Client: The target is the type IV secretion protein Rhs from Bacteroidota, possibly just one domain, and the binder is a nanobody.

Target: MKATKYILIVLAIASLNSGIAAQNSRTERKIRSIVVTQEKYDMLVTRKYKESEQYFDNRGNLVEDITYKQGKISKHFKYQYDADNNKIREEEYDPAGRLIEYSEYKYENGLRVEKNVYDPNKKLKSRKIYQYTEY

Starting binder: QVQLVESGGGLVQPRGSLRLSCAASGFISDLDSMSWYRQAPGKEREMVSTIFIGSGATNYSDSVKGRFTISRDNAKNTVYLHMNSLKPEDTAVYYCNAQGFAGQPWGQGTQVTVSS

This is the structural model for those sequences.
């Protein structure tokens, strides 16, 4: 099994580390993050504020998603995946960075069989069960 | 089970455009993402673009960034790949893939050929 490590270059902010580009010329680069910044111009000031931040793993899966409204965090999610790129965990955070809810997903034979939603103290709030009929 | 059907492939001249469609039947609201992959003869299948359903986030390989756009029509459970400025190296079979609910189903693929 091939173990592949990527050292990422943040394109939107141009933060560079000179020792990290071992794979640039021979493999496609994979985007580690996307930061979207909006600049507004008026007669007196230029204002900058983030609209969103998105972070990806080395297989291209979205691992963190942050949305801003009026300069403040509006939505903040984190995700985890198994080796087959199935989402196995989803976490929701409040604007202060506190976990408010998380979900775990179970798979059998490549099929999702359960979604379990928990409060921050690991108490089960709800469960969705998926049942399949085969021919 | 989710079934995926790709369409919109064909023969096109360099710098031309195509729009691929991936229609999902048996669609379940719990899909996490849909992706386009491609495979040229003698090459490994490679990711082209992904759209994450809940967030609307998109991701692109460097080879297509700025030329291809992935989008989704929520009303029709259809994902599109808008391909512009096509090059001969874009010639491949393009596959749609869905992740999340019912495993990771693949479509049968649609051929895109860009004349040299």
């Amino acid at each position: 099994m091939k173990a592949t490590k990527y050292i990422l270059i943040v394109l939107a902010i141009a933060s560079l580390n000179s020792g990290i580009a071992a794979q640039n010329s021979r493999t496609e680069r994979k985007i580690r993050s996307i930061v979207v910044t909006q600049e507004k111009y008026d007669m007196l000031v230029t204002r900058k504020y983030k609209e969103s931040e998105q972070y990806f793993d080395n297989r291209g899966n979205l691992v963190e998603d942050i949305t801003y409204k009026q300069g403040k965090i509006s939505k903040h999610f984190k995700y985890q995946y198994d080796a087959d790129n199935n989402k196995i965990r989803e976490e929701e955070y409040d604007p202060a960075g506190r976990l408010i809810e998380y979900s775990e997903y179970k798979y059998e034979n490549g099929l999702r069989v359960e979604k379990n939603v928990y409060d921050p103290n690991k108490k089960l709030k709800s469960r969705k069960i998926y049942q399949y009929t085969e021919y | 089970q989710v079934q995926l059907v790709e369409s919109g492939g064909g023969l096109v001249q360099p710098r031309g455009s195509l729009r691929l469609s991936c229609a999902a039947s048996g669609f379940i609201s719990d899909l996490d993402s849909m992706s386009w992959y491609r495979q040229a003869p003698g090459k490994e299948r490679e990711m082209v673009s992904t759209i994450f359903i809940g967030s609307g986030a998109t991701n692109y390989s460097d080879s297509v960034k700025g030329r291809f756009t992935i989008s989704r029509d929520n009303a029709k459970n259809t994902v599109y790949l808008h391909m512009n400025s096509l090059k001969p190296e874009d010639t491949a079979v393009y596959y749609c893939n869905a992740q999340g609910f019912a495993g990771q189903p693949w479509g049968q693929g649609t051929q895109v050929t860009v004349s040299s």

How does it sit?

Consultant: All structures and binding changes here are computed, not measured. Numbering runs sequentially along each chain, without antibody conventions. In CDR1, Asp30 forms a salt bridge with target Lys128, and Asp32 with Lys87 and Arg112. In CDR2, Phe52 and Ala57 rest against target Leu62. In CDR3, Phe101 lies on target Tyr130 and Tyr132, its backbone hydrogen-bonding to Arg112's. This design is our first reference.

Client: If we introduce F52L and T58Q, should we expect improvement?

Consultant: No, expect a decline. Phe52 packs against target Asn61 and Leu62, while Thr58 grazes Phe56. The variant has no reliable pose, so its contacts cannot explain the result.

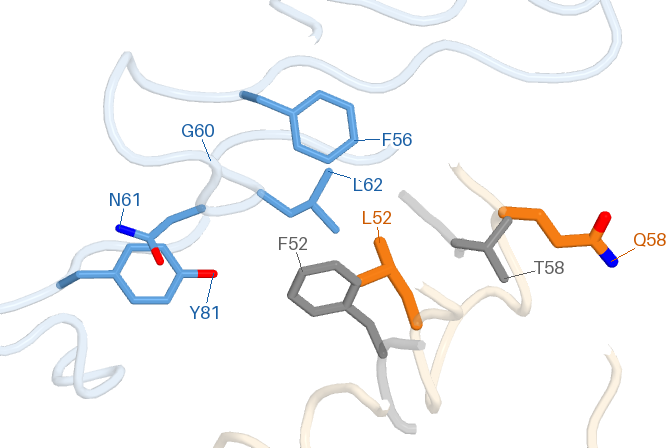
F52L and T58Q near target Phe56, Asn61 and Leu62, with old side chains gray, new ones orange and target residues blue. These views use one predicted model apiece and draw its polar contacts as dashes; the text counts only contacts that most of the models share.

Client: Would A57S with A102G bind better or worse?

Consultant: Better, as predicted, making this the reference. In a different pose, Ser57 replaces alanine's packing on target Gln54 and Leu62 with hydrogen bonds to Gln54 and Asp65, plausible partners for a hydroxyl. CDR3 position 102 makes only glancing contact either way. This pair alone cannot separate the contributions.

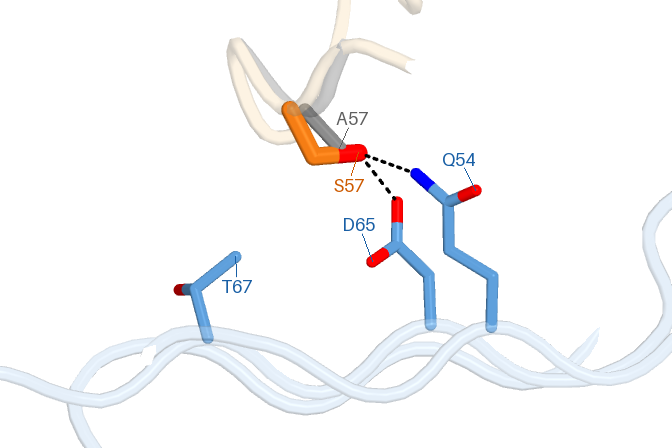
A57S near target Gln54 and Asp65, with the old binder laid onto the new pose.

Client: Is G54S a gain, a loss or neutral?

Consultant: A large predicted gain, and the new reference. Binder Gly54 only brushes target Lys75 and Phe77. With a shift in pose, serine packs against Phe77 and hydrogen-bonds to Glu90, probably anchoring CDR2 while adding little bulk.

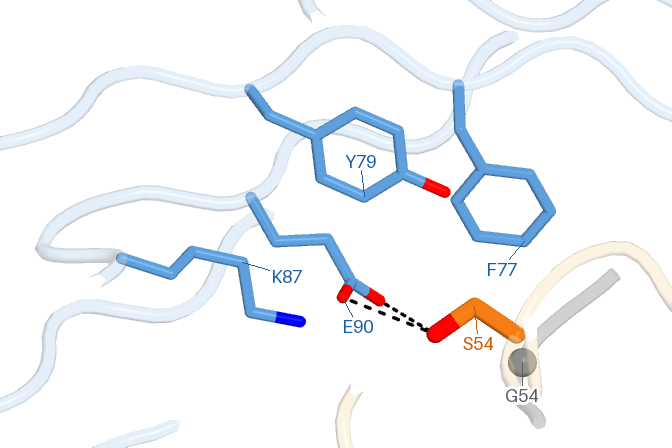
G54S near target Phe77 and Glu90.

Client: How does S54R with N59Q rank?

Consultant: Below the reference in predicted binding. Arg54 keeps the Phe77 contact and forms salt bridges with target Glu90, Glu92 and Glu101. But Gln59 loses asparagine's packing on target Ile34, and binder Ser57 and Thr58 lose their hydrogen bonds to target Gln54. The longer side chains may displace CDR2, outweighing the charge pairing.

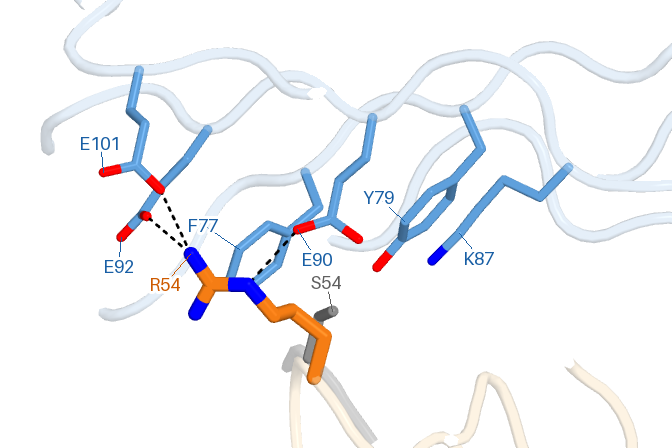
S54R near target Phe77, Glu90, Glu92 and Glu101.

Client: What do N59H and Q99S do to affinity?

Consultant: They reduce predicted affinity sharply. Asn59 packs on target Ile34 and hydrogen-bonds to Gln54; histidine only skims them, and binder Thr58 loses its backbone bond to Gln54. CDR3 position 99 has no stable contact either way, so I suspect histidine, without proof.

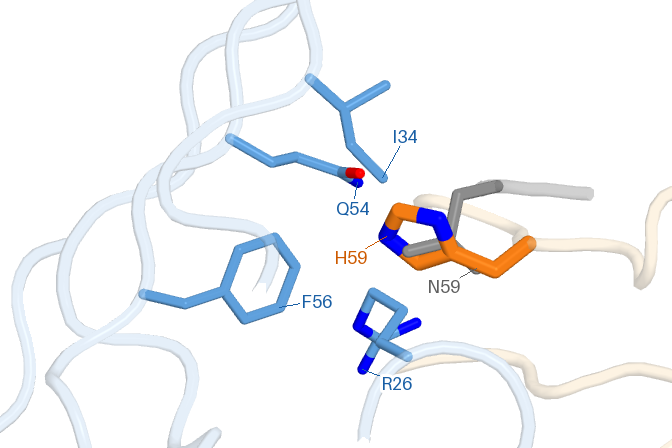
N59H near target Arg26, Ile34 and Gln54.

Client: Does S55L weaken binding?

Consultant: Yes, greatly, in the prediction. Binder Ser55 hydrogen-bonds to target Asp65 and touches Phe77. Leucine loses that bond and presses against Asp65, Thr67, Lys75 and Phe77 as the pose shifts. A bulky hydrophobic group probably crowds this largely polar spot.

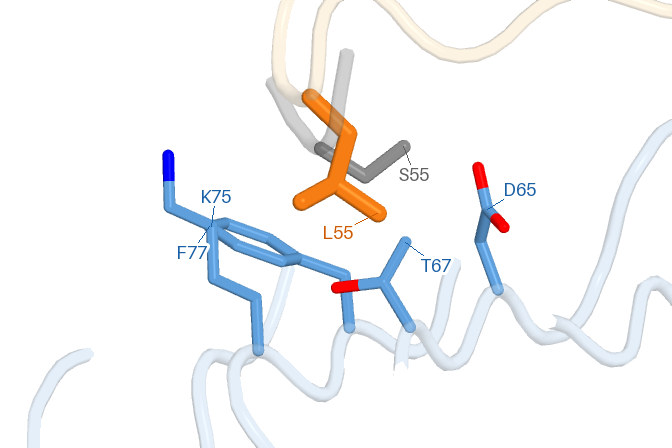
S55L near target Asp65, Thr67, Lys75 and Phe77.

Client: Should we expect improvement from D32N with G103N?

Consultant: No, expect a steep decline. Neutral Asn32 trades salt bridges with target Lys87 and Arg112 for hydrogen bonds to Tyr81 and Lys87. Position 103 goes from brushing target Gly110 to bonding with Asn85, while binder Ser57 loses both hydrogen bonds. The missing charge is a plausible cause, though not isolated.

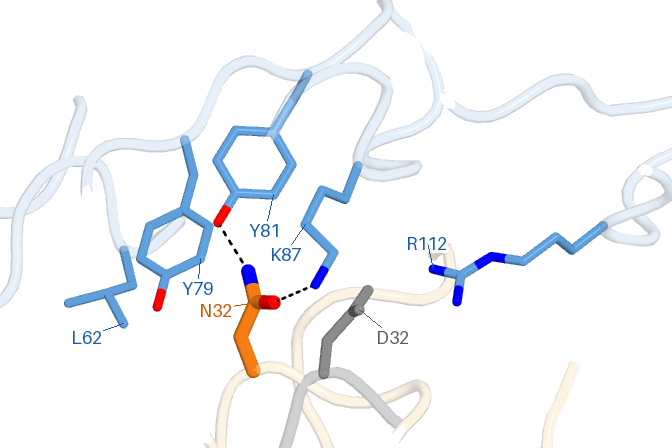
D32N near target Tyr81, Lys87 and Arg112.

Client: Would D32Q with G100W bind better or worse?

Consultant: Far worse, by prediction. Gln32 loses both salt bridges and hardly reaches target Lys87. Trp100 loses glycine's backbone bond to target Arg112 and finds no lasting contact. Binder Asp30 also switches its salt bridge from Lys128 to Arg112. Either mutation could unsettle this basic patch.

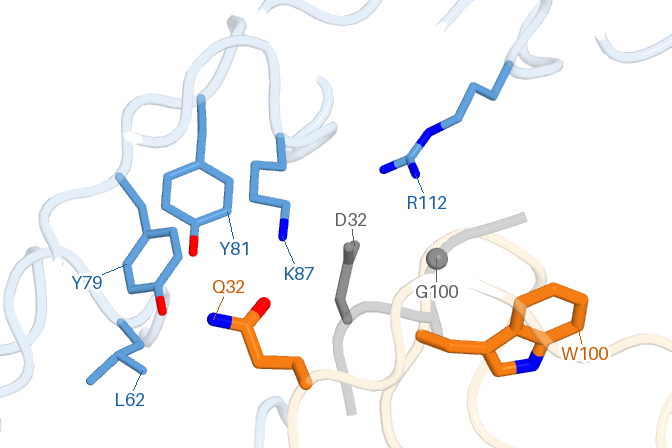
D32Q and G100W near target Tyr81, Lys87 and Arg112.

Client: Is S57A a gain, a loss or neutral?

Consultant: A large predicted loss. Alanine gives up the bonds to target Gln54 and Asp65 and settles on Leu62. The pose moves, and binder Ser54 loses target Phe77 and Glu90. This lone reversal suggests that Ser57's hydroxyl positions the whole loop.

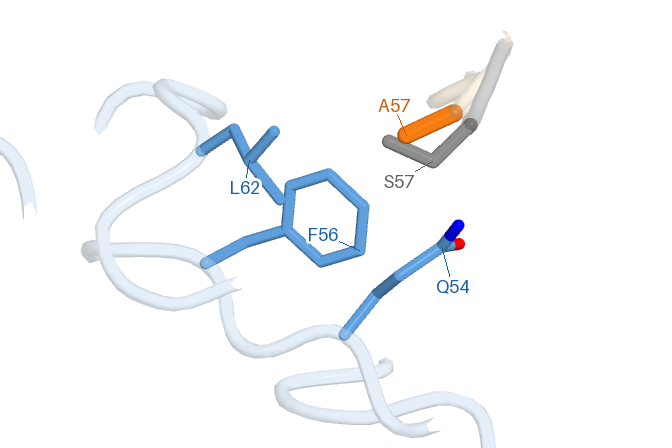
S57A near target Gln54 and Leu62, with the old binder laid onto the new pose.

Client: Where does S55M rank?

Consultant: Below the reference in predicted binding. Methionine spreads over target Asp65, Ile66, Thr67, Lys75 and Phe77, adding a backbone bond to Lys75. However, serine's bond to Asp65 goes, as does binder Ser57's to target Gln54. Bulk again seems unwelcome, though methionine's flexibility may soften the penalty.

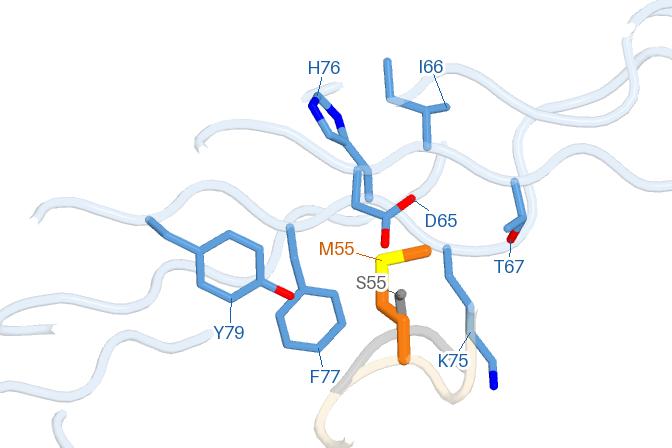
S55M near target Asp65, Thr67, Lys75 and Phe77.

Client: What do D30E and D32N do to affinity?

Consultant: They lower predicted affinity substantially. Glu30 keeps salt bridges to target Lys115 and Lys128 and adds Arg112, but loses aspartate's backbone bond to Arg112 and its packing on Lys128 and Tyr130. Asn32 again forfeits its salt bridges, and Ser57 its hydrogen bonds. Every variant replacing Asp32 fares badly, though each carries another mutation.

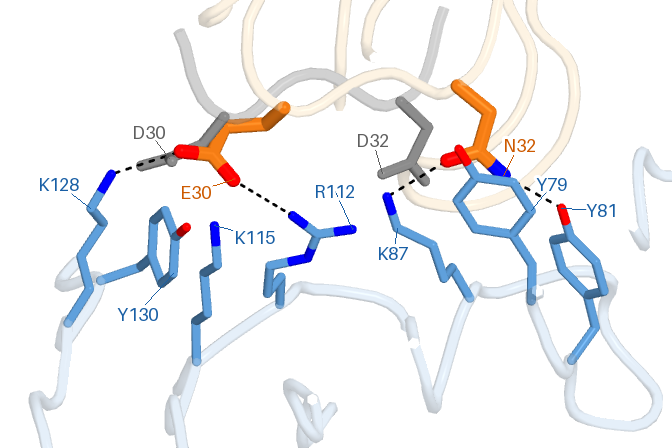
D30E and D32N near target Lys87, Arg112, Lys128 and Tyr130.

Client: Does F52L with F101V weaken binding?

Consultant: Yes, severely, as modelled. In the reference, Phe52 rests on target Gln54 and Leu62, and Phe101 on Arg112 and Tyr130. Smaller side chains may cover these surfaces poorly, but no trustworthy pose emerges to confirm that.

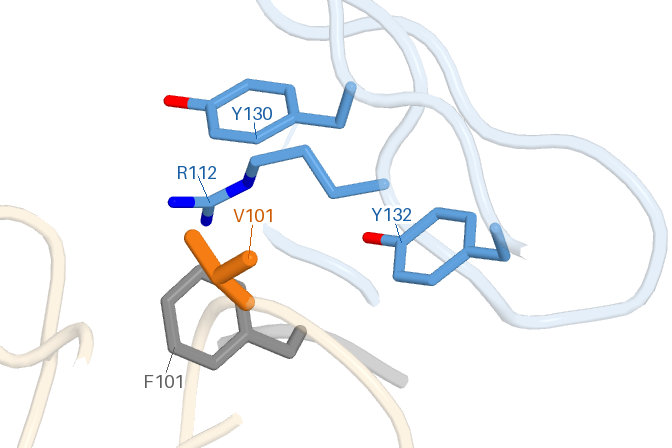
F101V near target Arg112, Tyr130 and Tyr132.

Client: If we introduce Q99R and Q104R, should we expect improvement?

Consultant: Yes, improvement is expected, and this becomes the reference. Neither glutamine holds a stable contact beforehand. Arg104 hydrogen-bonds to the backbone of target Asn85, Arg99 grazes Asn61, and binder Phe52 gains packing on target Phe56. Arginine's reach may help, but neither mutation earns sole credit.

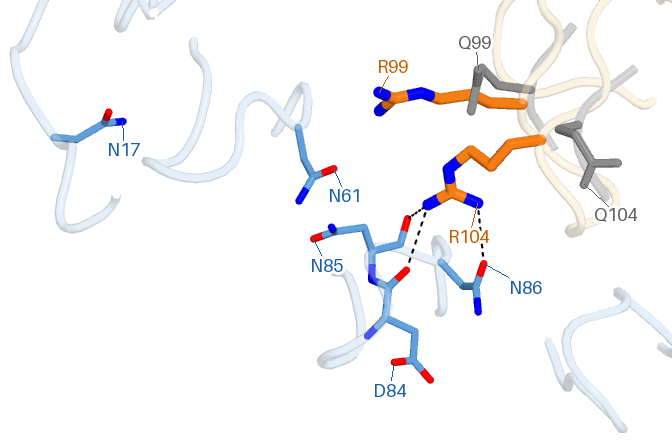
Q99R and Q104R near target Asn61 and Asn85.

Client: Would S55G bind better or worse?

Consultant: Neither; the prediction is about the same, so Ser55 stays. Glycine loses the bond to target Asp65 and only lightly touches Phe77 and its neighbours. Alongside leucine and methionine, this suggests that smallness matters more here than the hydrogen bond.

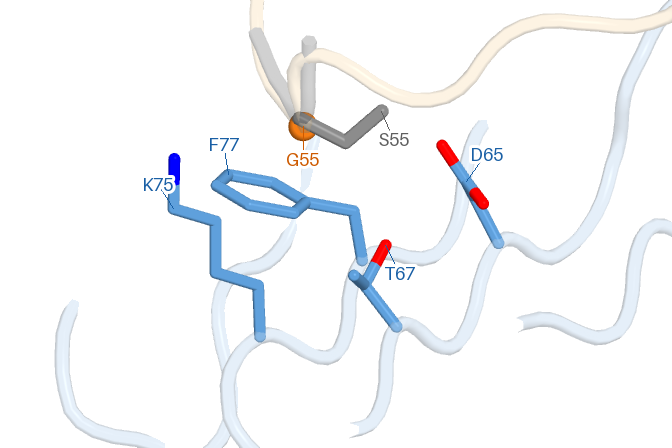
S55G near target Asp65, Thr67, Lys75 and Phe77.

Client: Is S54H with S57T a gain, a loss or neutral?

Consultant: A large predicted loss. His54 keeps serine's contacts with target Phe77 and Glu90. Thr57 still bonds to target Asp65 but merely packs against Gln54, which binder Phe52 no longer contacts. Extra bulk at either position could be responsible.

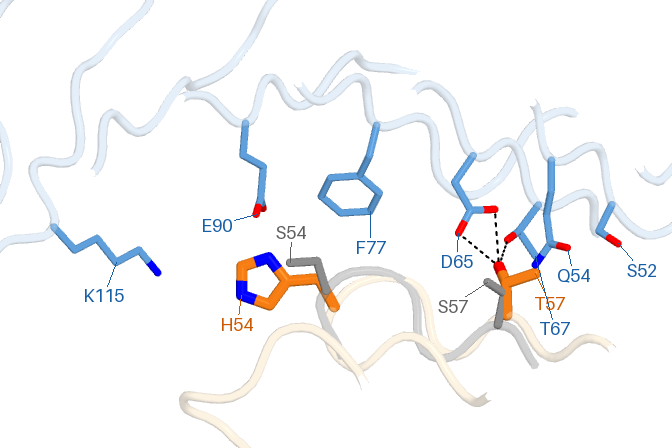
S54H and S57T near target Gln54, Asp65, Phe77 and Glu90.

Client: Which design comes out best?

Consultant: The one carrying G54S, A57S, Q99R, A102G and Q104R. It is predicted to bind far better than the start, with a confidently modelled interface.

Final binder: QVQLVESGGGLVQPRGSLRLSCAASGFISDLDSMSWYRQAPGKEREMVSTIFISSGSTNYSDSVKGRFTISRDNAKNTVYLHMNSLKPEDTAVYYCNARGFGGRPWGQGTQVTVSS

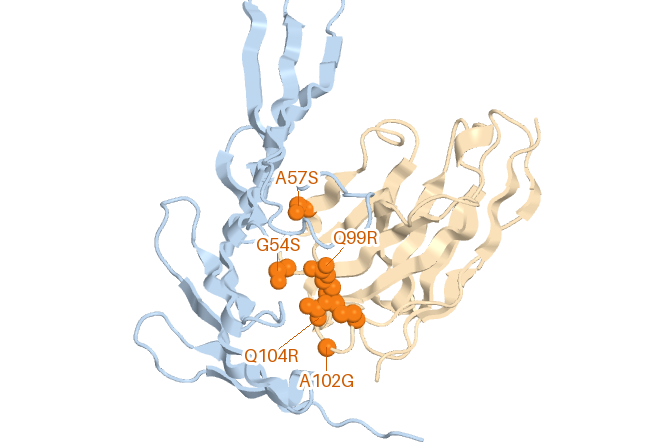
The final complex, with the target pale blue, the binder pale orange and side chains differing from the start as orange spheres.

Client: What does this target want from a binder?

Consultant: The predictions most clearly favor small CDR2 side chains: Ser54 against target Phe77 and Glu90, Ser57 bonding to target Gln54 and Asp65, and serine or glycine at 55.

On evidence from paired mutations, they also favor binder Asp30 and Asp32 facing target Lys128, Lys87 and Arg112; aromatic Phe52 and Phe101 on target Leu62 and Tyr130; Asn59 beside target Ile34; Gly100 with its backbone bond to target Arg112; and arginines at 99 and 104.

Avoid bulk at binder position 55 and losing Ser57's hydroxyl, and be wary of enlarging 54 or neutralizing 32. Extra contacts tend not to pay when they disturb CDR2's hydrogen bonds.